# Side-chain edits at a nanobody interface with ribonuclease VapC

This site on the bacterial ribonuclease VapC is a largely helical surface where nonpolar side chains lie among polar and charged ones. A binder must fit its shape while repaying the cost of stripping water from any charges it covers. The binder here is a 123-residue nanobody.

Target sequence: MLRTLDTNICSYVLRRRPAAMLERFAGLNRQQLWLSSIVAAELRFGAAKLASSRFTTAVEAWLAGFDVQAWPVQATEHYAHIRAKLERDGNIIGAMNLLIAAHALANDSVLVTNNAREFARVPGLAIEEWQLT

Starting nanobody: DVQLVESGGGLVQPGGSLRLSCAASGFTSSNDAMGWFRQAPGKEREFIGAIFWSNGRTFYAISEKGRFTISRDNSKNTLYLQMNSLRPEDTAVYYCAKGKPFFVSVEEGYAYWGQGTLVTVSS

Structure prediction before any mutation:
Amino acid sequence: MLRTLDTNICSYVLRRRPAAMLERFAGLNRQQLWLSSIVAAELRFGAAKLASSRFTTAVEAWLAGFDVQAWPVQATEHYAHIRAKLERDGNIIGAMNLLIAAHALANDSVLVTNNAREFARVPGLAIEEWQLT
Amino acid sequence: DVQLVESGGGLVQPGGSLRLSCAASGFTSSNDAMGWFRQAPGKEREFIGAIFWSNGRTFYAISEKGRFTISRDNSKNTLYLQMNSLRPEDTAVYYCAKGKPFFVSVEEGYAYWGQGTLVTVSS
């Protein structure tokens, strides 16, 4: 089963000590995990904004182990359909989260997030919520 | 019985090259990462780079200047570090390590460590 992580999960993991997070990942096969290039862009923006060599190294090391997939043409149809529906319903979500959700749908992938409330608005999206306390 | 043994260290002149080896025994998992670290006298251990064993993809510390190359021989379960254009500041004990393929740029991501091999760059 394919899983992709949203930006908030990745950011949370990167800001914690690795020992605290290693158990969460212990049973996961990294080849079943992938990241959207949209998530990679957001993480790299965070690194550029902080301008820390240490944090930049952590972000790039994190990304290097994943299958980071370019946002594909196939996701454009999902994006258009979702956006139109959410606008009609008056219930839009953040623009970057919408791109991430469309990508997950295009790959028939579960989206891992700590914000299931927002992503639950996306029709047909399989969601796995992680509590980050 | 997981064991990592580094070899190939020694004395080398500035501008020279060395190839370090790290022989791994006691495990066969293809879903691991292996890394190289070094510790110069009086300094903290420094991450050099890592390789993801399943696909051979490499990652190097941002501070790395491209003089070092990580490779592997999967059939021998051996990790290599090719070091070129060596400088006196490269003098350090070099360690290989093995862990899960997460958090590969920090010591805490690695459960198994070699004893280290000394590289001295001096005229």

All structures and effects described here are computed predictions, assessed at the binding interface, and none is measured. Residues are numbered sequentially along each chain, without an antibody numbering scheme. Each design edits the working design, meaning the best nanobody so far, and is compared with it.

## CDR3 and the surface around target Arg17 and Phe25

The p.Glu108Trp variant's affinity is estimated to be far lower than that of the starting design. Binder Glu108 forms a salt bridge with target Arg17 and rests against Pro18. Tryptophan cannot supply that charge pairing, a plausible cause of the loss, although the variant has no reliably modelled pose.

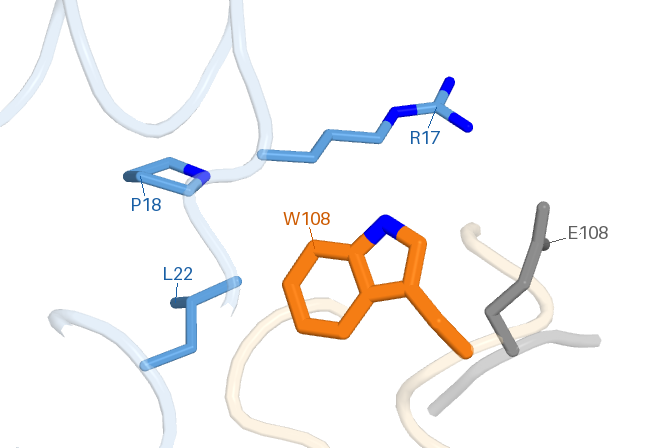
The p.Glu108Trp edit beside target Arg17, Pro18 and Leu22, with the old side chain gray, the new one orange and target residues blue. Each close-up shows one of several predicted models, with close polar atoms joined by dashes; the description keeps to bonds found in a majority of the models.

Consider p.Phe102Leu: predicted affinity is sharply lowered. Binder Phe102 sits among target Phe25, Arg30, Leu33 and Phe66, while the leucine variant cannot be placed with confidence. A smaller, branched side chain may fill this partly aromatic patch less well than a flat ring.

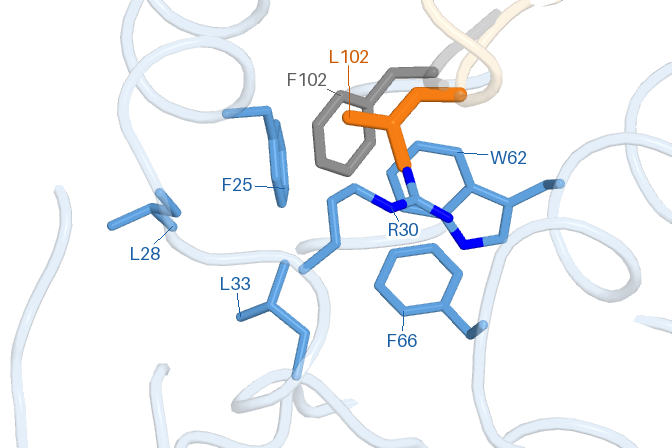
The p.Phe102Leu edit with target Phe25, Arg30, Leu33 and Phe66.

The p.Val106Phe variant's affinity is predicted to rise far above that of the working design. Binder Val106 meets only target Pro18, whereas phenylalanine lies against target Leu14, Arg17 and Ala58. The larger ring probably covers nonpolar surface beyond valine's reach. This edit is carried forward.

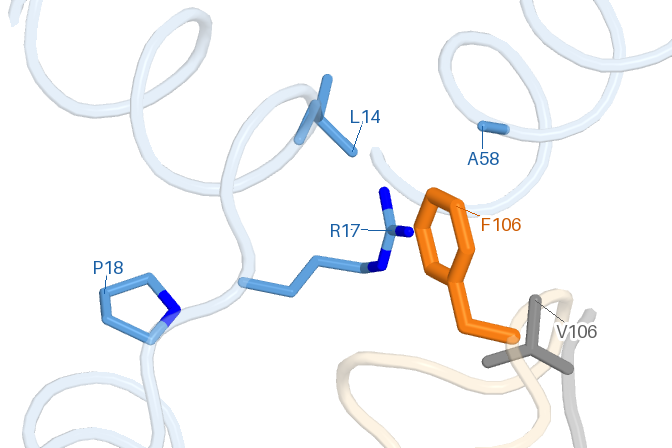
The p.Val106Phe edit with target Leu14, Arg17, Pro18 and Ala58.

For p.Phe102Met, estimated affinity is lower than that of the new working design. Methionine retains target Phe25, Arg30 and Phe66 but misses Leu33. Elsewhere, binder Arg57 loses target Ala64, and binder Phe103 loses target Val13. The flexible chain appears to be only a partial substitute for the ring.

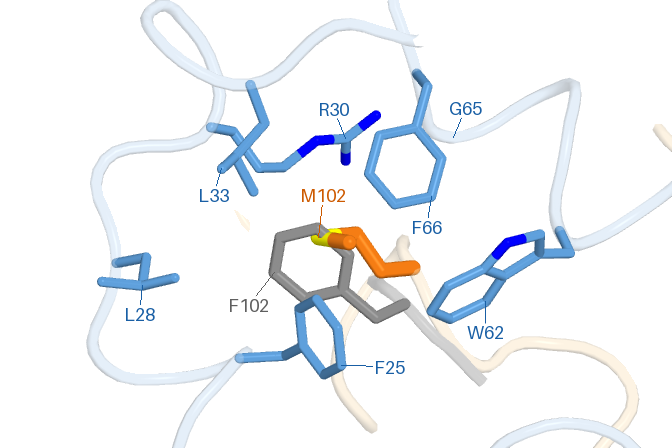
The p.Phe102Met edit with target Phe25, Arg30, Leu33 and Phe66.

With p.Glu108Arg, computed affinity is greatly lowered. The salt bridge to target Arg17 gives way to a hydrogen bond with its backbone, while the new side chain keeps target Leu22 and adds Ala19. These contacts seemingly cannot compensate for replacing an attractive charge pair with neighboring positive charges.

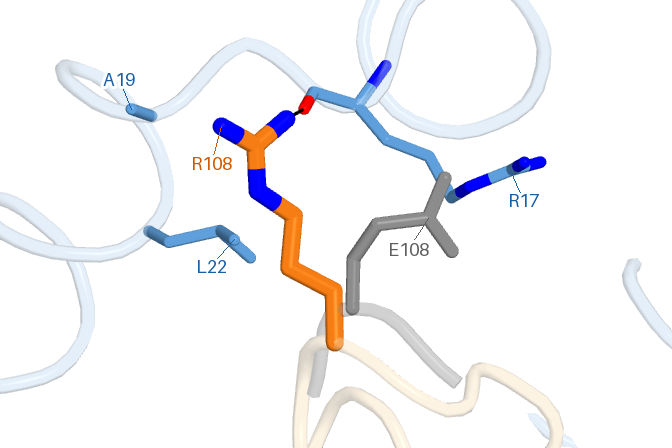
The p.Glu108Arg edit with target Arg17, Ala19 and Leu22.

## CDR1, CDR2 and the helix bearing target Ala64

The p.Phe59Asn variant's affinity is expected to sink far below that of the working design. In CDR2, binder Phe59 covers target Glu60 and Ala61. No dependable pose emerges with asparagine, which may be too small and polar to cover this helix face.

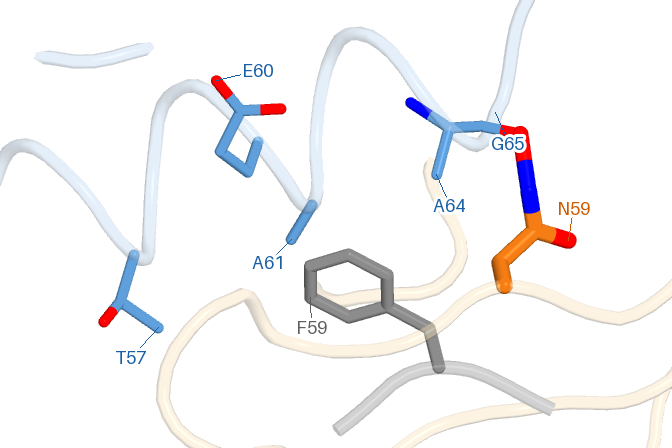
The p.Phe59Asn edit with target Thr57, Glu60, Ala61 and Ala64.

The design combining p.Asn31Asp and p.Arg57Lys has a higher estimated affinity than the working design. In CDR1, binder Asn31 has no stable partner, and aspartate just grazes target Arg30. In CDR2, binder Arg57 contacts target Ala64 and hydrogen-bonds to its backbone, whereas lysine only brushes it. Attraction between Asp31 and target Arg30 could help, but these faint contacts do not explain the gain, and neither edit is tested alone. Both are carried forward.

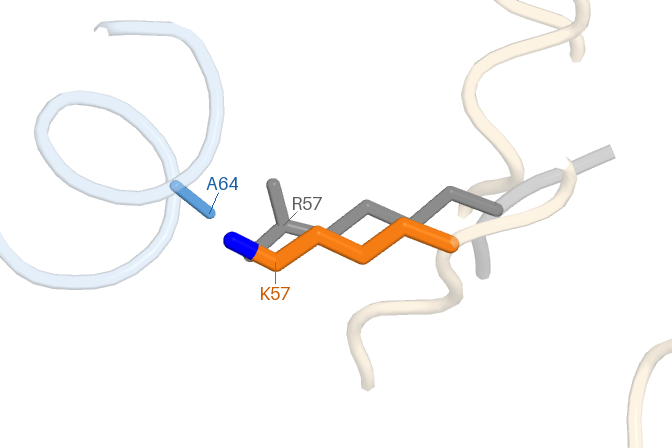
The p.Arg57Lys edit with target Ala64.

Consider p.Phe52Ile: modelled affinity is steeply lowered. Binder Phe52, in CDR2, lies over target Ala64 and Gly65, whose small size leaves the helix backbone accessible. A flat ring plausibly fits there better than branched isoleucine, though the variant's placement is uncertain.

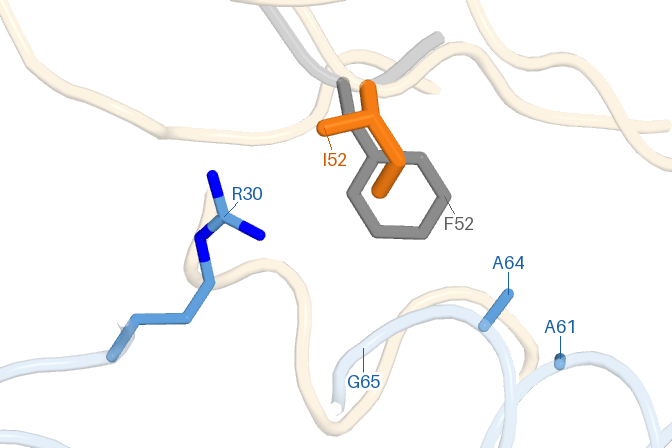
The p.Phe52Ile edit with target Arg30, Ala61, Ala64 and Gly65.

## CDR3 and CDR2 across the target helices

The p.Phe106Val variant's predicted affinity falls far below that of the working design. Restoring valine keeps target Arg17 but gives up Ala58. Binder Lys100 also loses target Ala26, and binder Glu108 loses target Leu22. The reversal suggests that the ring's reach helps seat the wider CDR3 loop.

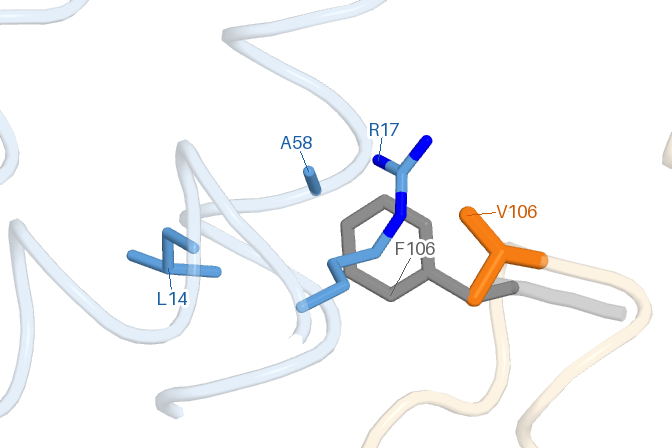
The p.Phe106Val edit with target Leu14, Arg17 and Ala58.

With p.Phe52Asn and p.Phe102Met together, affinity is estimated to be much lower. Binder Asn52 makes no lasting contact where phenylalanine covers target Ala64 and Gly65, and binder Met102 exchanges target Leu33 for Trp62. Methionine alone is unfavorable in an earlier background, so both edits may contribute, in unknown proportions.

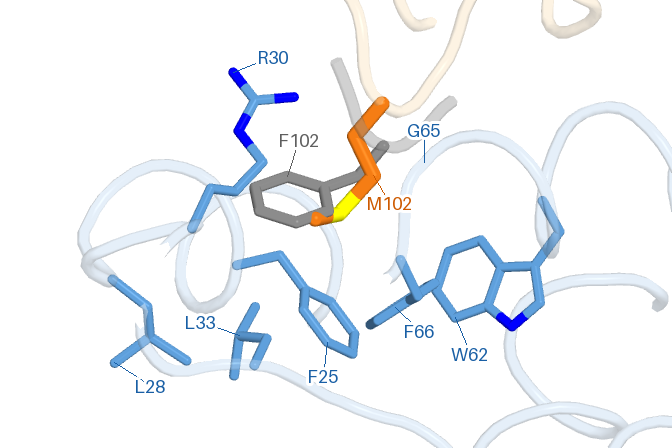
The p.Phe102Met edit with target Phe25, Arg30, Leu33, Trp62 and Phe66.

Consider p.Glu108Arg again, now alongside binder Asp31 and Lys57: predicted affinity is greatly lowered. The edit removes the glutamate that pairs with target Arg17 and touches Leu22, and this time no trustworthy pose results. Both arginine designs and the tryptophan design are consistent with a preference for negative charge here.

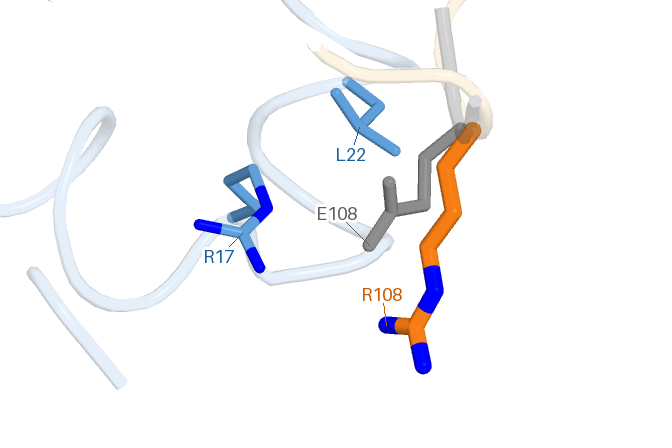
The p.Glu108Arg variant laid onto the earlier design's pose, with target Arg17 and Leu22.

The p.Val104Pro variant's affinity is expected to drop far below that of the working design. Binder Val104 touches target Ala61, but the proline variant's contacts cannot be reliably assigned. Proline restricts the backbone and removes an amide hydrogen, so it may distort CDR3 next to Phe102 and Phe103.

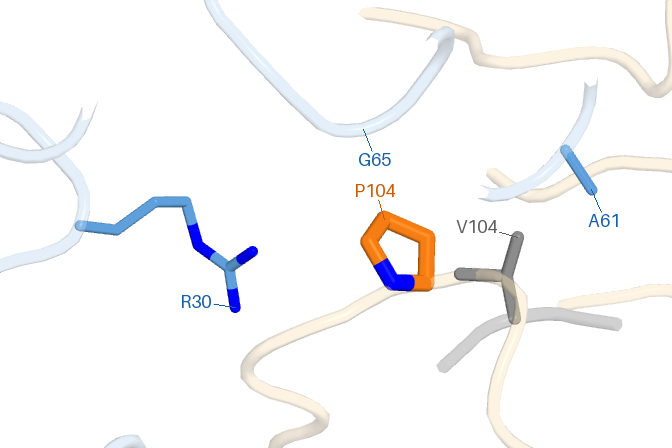
The p.Val104Pro edit with target Arg30, Ala61 and Gly65.

The design with p.Ser105Ala and p.Gly109Tyr, both in CDR3, has a lower estimated affinity than the working design. Alanine, like serine, only skims target Thr57, Ala58 and Ala61. Where glycine has no steady partner, tyrosine meets target Arg17, Pro18 and Leu22 and hydrogen-bonds to the backbone of the first two. However, binder Lys100 and Glu108 lose target Ala26 and Leu22, respectively. The added contacts may come at the expense of loop shape, although the edits' effects cannot be separated.

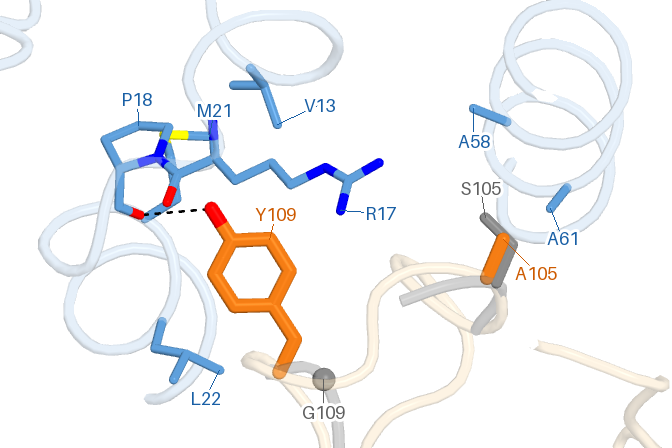
The p.Ser105Ala and p.Gly109Tyr edits with target Arg17, Pro18, Leu22, Ala58 and Ala61.

Consider p.Phe59Ile: relative to the working design, predicted affinity is raised. Isoleucine keeps target Glu60 and Ala61 and trades Thr57 for Ala64. Binder Lys57 now hydrogen-bonds to the backbone of target Ala64, and binder Phe103 gains target Arg17. Together with the asparagine result, this suggests that position 59 needs nonpolar bulk but not a ring. The edit is carried forward.

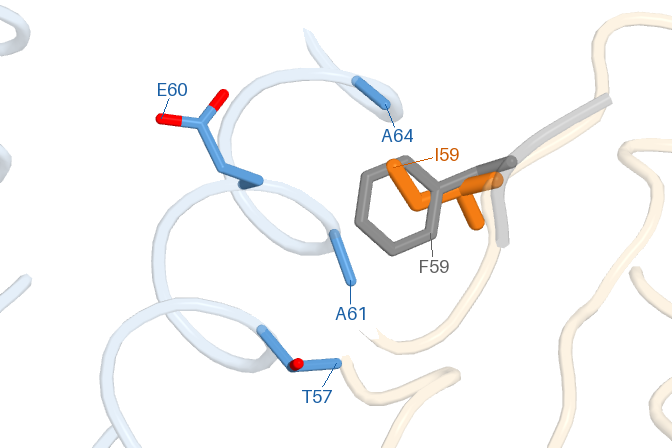
The p.Phe59Ile edit with target Thr57, Glu60, Ala61 and Ala64.

## The surface around target Arg30, Trp62 and Ala58

With p.Ser54Tyr and p.Phe102Asn, computed affinity sinks far below that of the working design. In CDR2, binder Ser54 hydrogen-bonds to target Arg30, whereas tyrosine merely grazes target Gly65. Binder Asn102 retains only target Phe25, and a salt bridge that binder Asp31 now makes with target Arg30 disappears. Reduced nonpolar burial and lost polar bonds probably both matter, but neither edit is isolated.

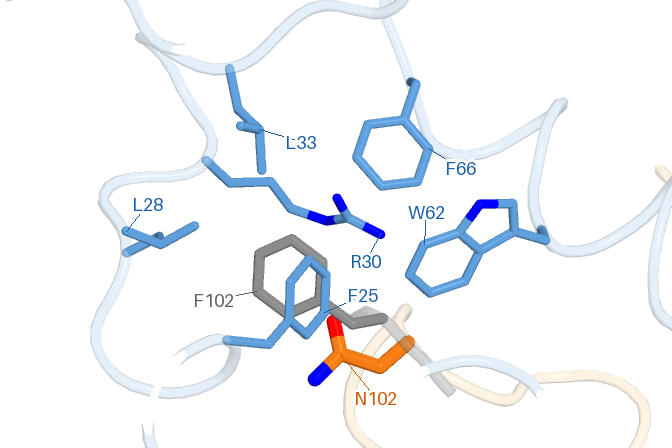
The p.Phe102Asn edit with target Phe25, Arg30, Leu33 and Phe66.

The p.Phe103Val variant's affinity is estimated to be far lower than that of the working design. In CDR3, binder Phe103 nestles among target Val13, Arg17, Leu22, Phe25 and Trp62. Valine reaches only target Ala61 and Trp62, and binder Asp31 and Ser54 lose their bonds to target Arg30. Valine appears too short for this patch.

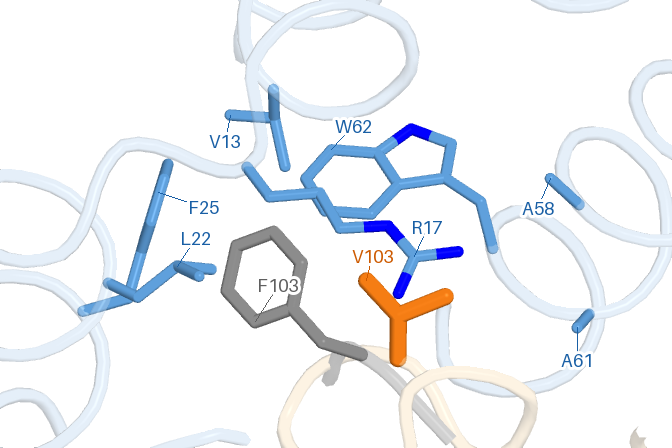
The p.Phe103Val edit with target Val13, Leu22, Phe25, Ala61 and Trp62.

With p.Phe103Leu, predicted affinity is neither clearly raised nor lowered. Leucine keeps target Val13, Arg17, Leu22 and Trp62 and exchanges Phe25 for Leu14, although hydrogen bonds from binder Ser54 and Lys57 are lost. Set against valine, this suggests that nonpolar reach matters more here than aromaticity. The working design retains Phe103.

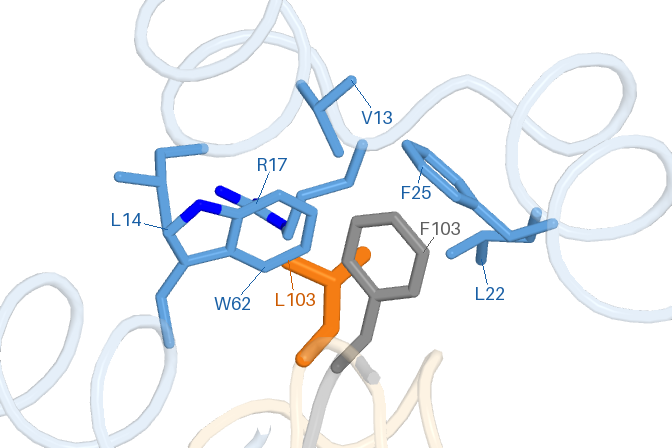
The p.Phe103Leu edit with target Val13, Leu14, Leu22, Phe25 and Trp62.

The p.Phe106Asp variant's affinity is predicted to fall far below that of the working design. Binder Phe106 rests against target Arg17 and Ala58, and the aspartate variant yields no convincing pose. Despite the nearby positive charge, this position seems to favor a large nonpolar surface, as the valine comparisons also imply.

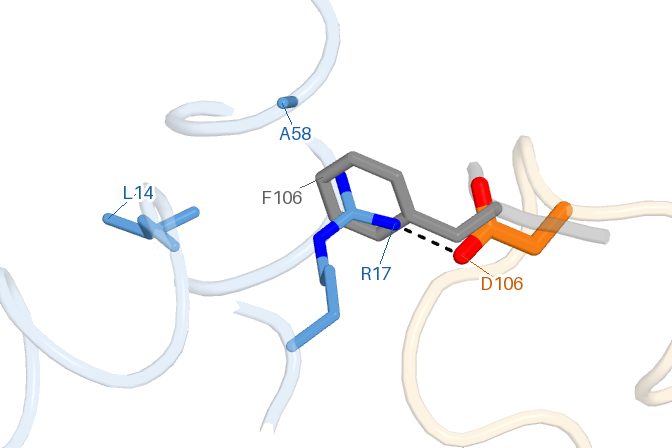
The p.Phe106Asp edit with target Leu14, Arg17 and Ala58.

## The assembled interface

The best design carries p.Asn31Asp, p.Arg57Lys, p.Phe59Ile and p.Val106Phe. Its interface is confidently modelled, and its predicted affinity is far above that of the starting nanobody.

Final nanobody: DVQLVESGGGLVQPGGSLRLSCAASGFTSSDDAMGWFRQAPGKEREFIGAIFWSNGKTIYAISEKGRFTISRDNSKNTLYLQMNSLRPEDTAVYYCAKGKPFFVSFEEGYAYWGQGTLVTVSS

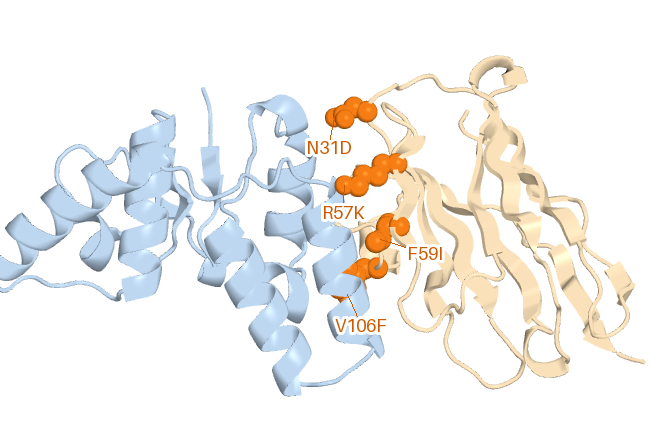
The whole final complex, with the target pale blue, the binder pale orange and side chains that differ from the start as orange spheres.

The predictions favor a binder with a nonpolar core in CDR3: phenylalanine at 102 against target Phe25, Leu33 and Phe66, phenylalanine or leucine at 103 against target Val13, Leu22 and Trp62, and phenylalanine at 106 spanning target Arg17 and Ala58. In CDR2, they favor a flat ring at 52 and a nonpolar side chain at 59, with isoleucine the best of those tried. Around this core, binder Glu108 supplies the preferred negative partner for target Arg17. Binder Asp31 and Lys57, supported only as a pair, engage target Arg30 and Ala64.

The same predictions argue against removing the rings at binder positions 52, 102 or 106, shortening 103 to valine, placing a small polar residue at 59 or proline at 104, and giving up the negative charge at 108. Added contacts alone do not ensure higher predicted affinity, particularly when existing ones are lost in exchange.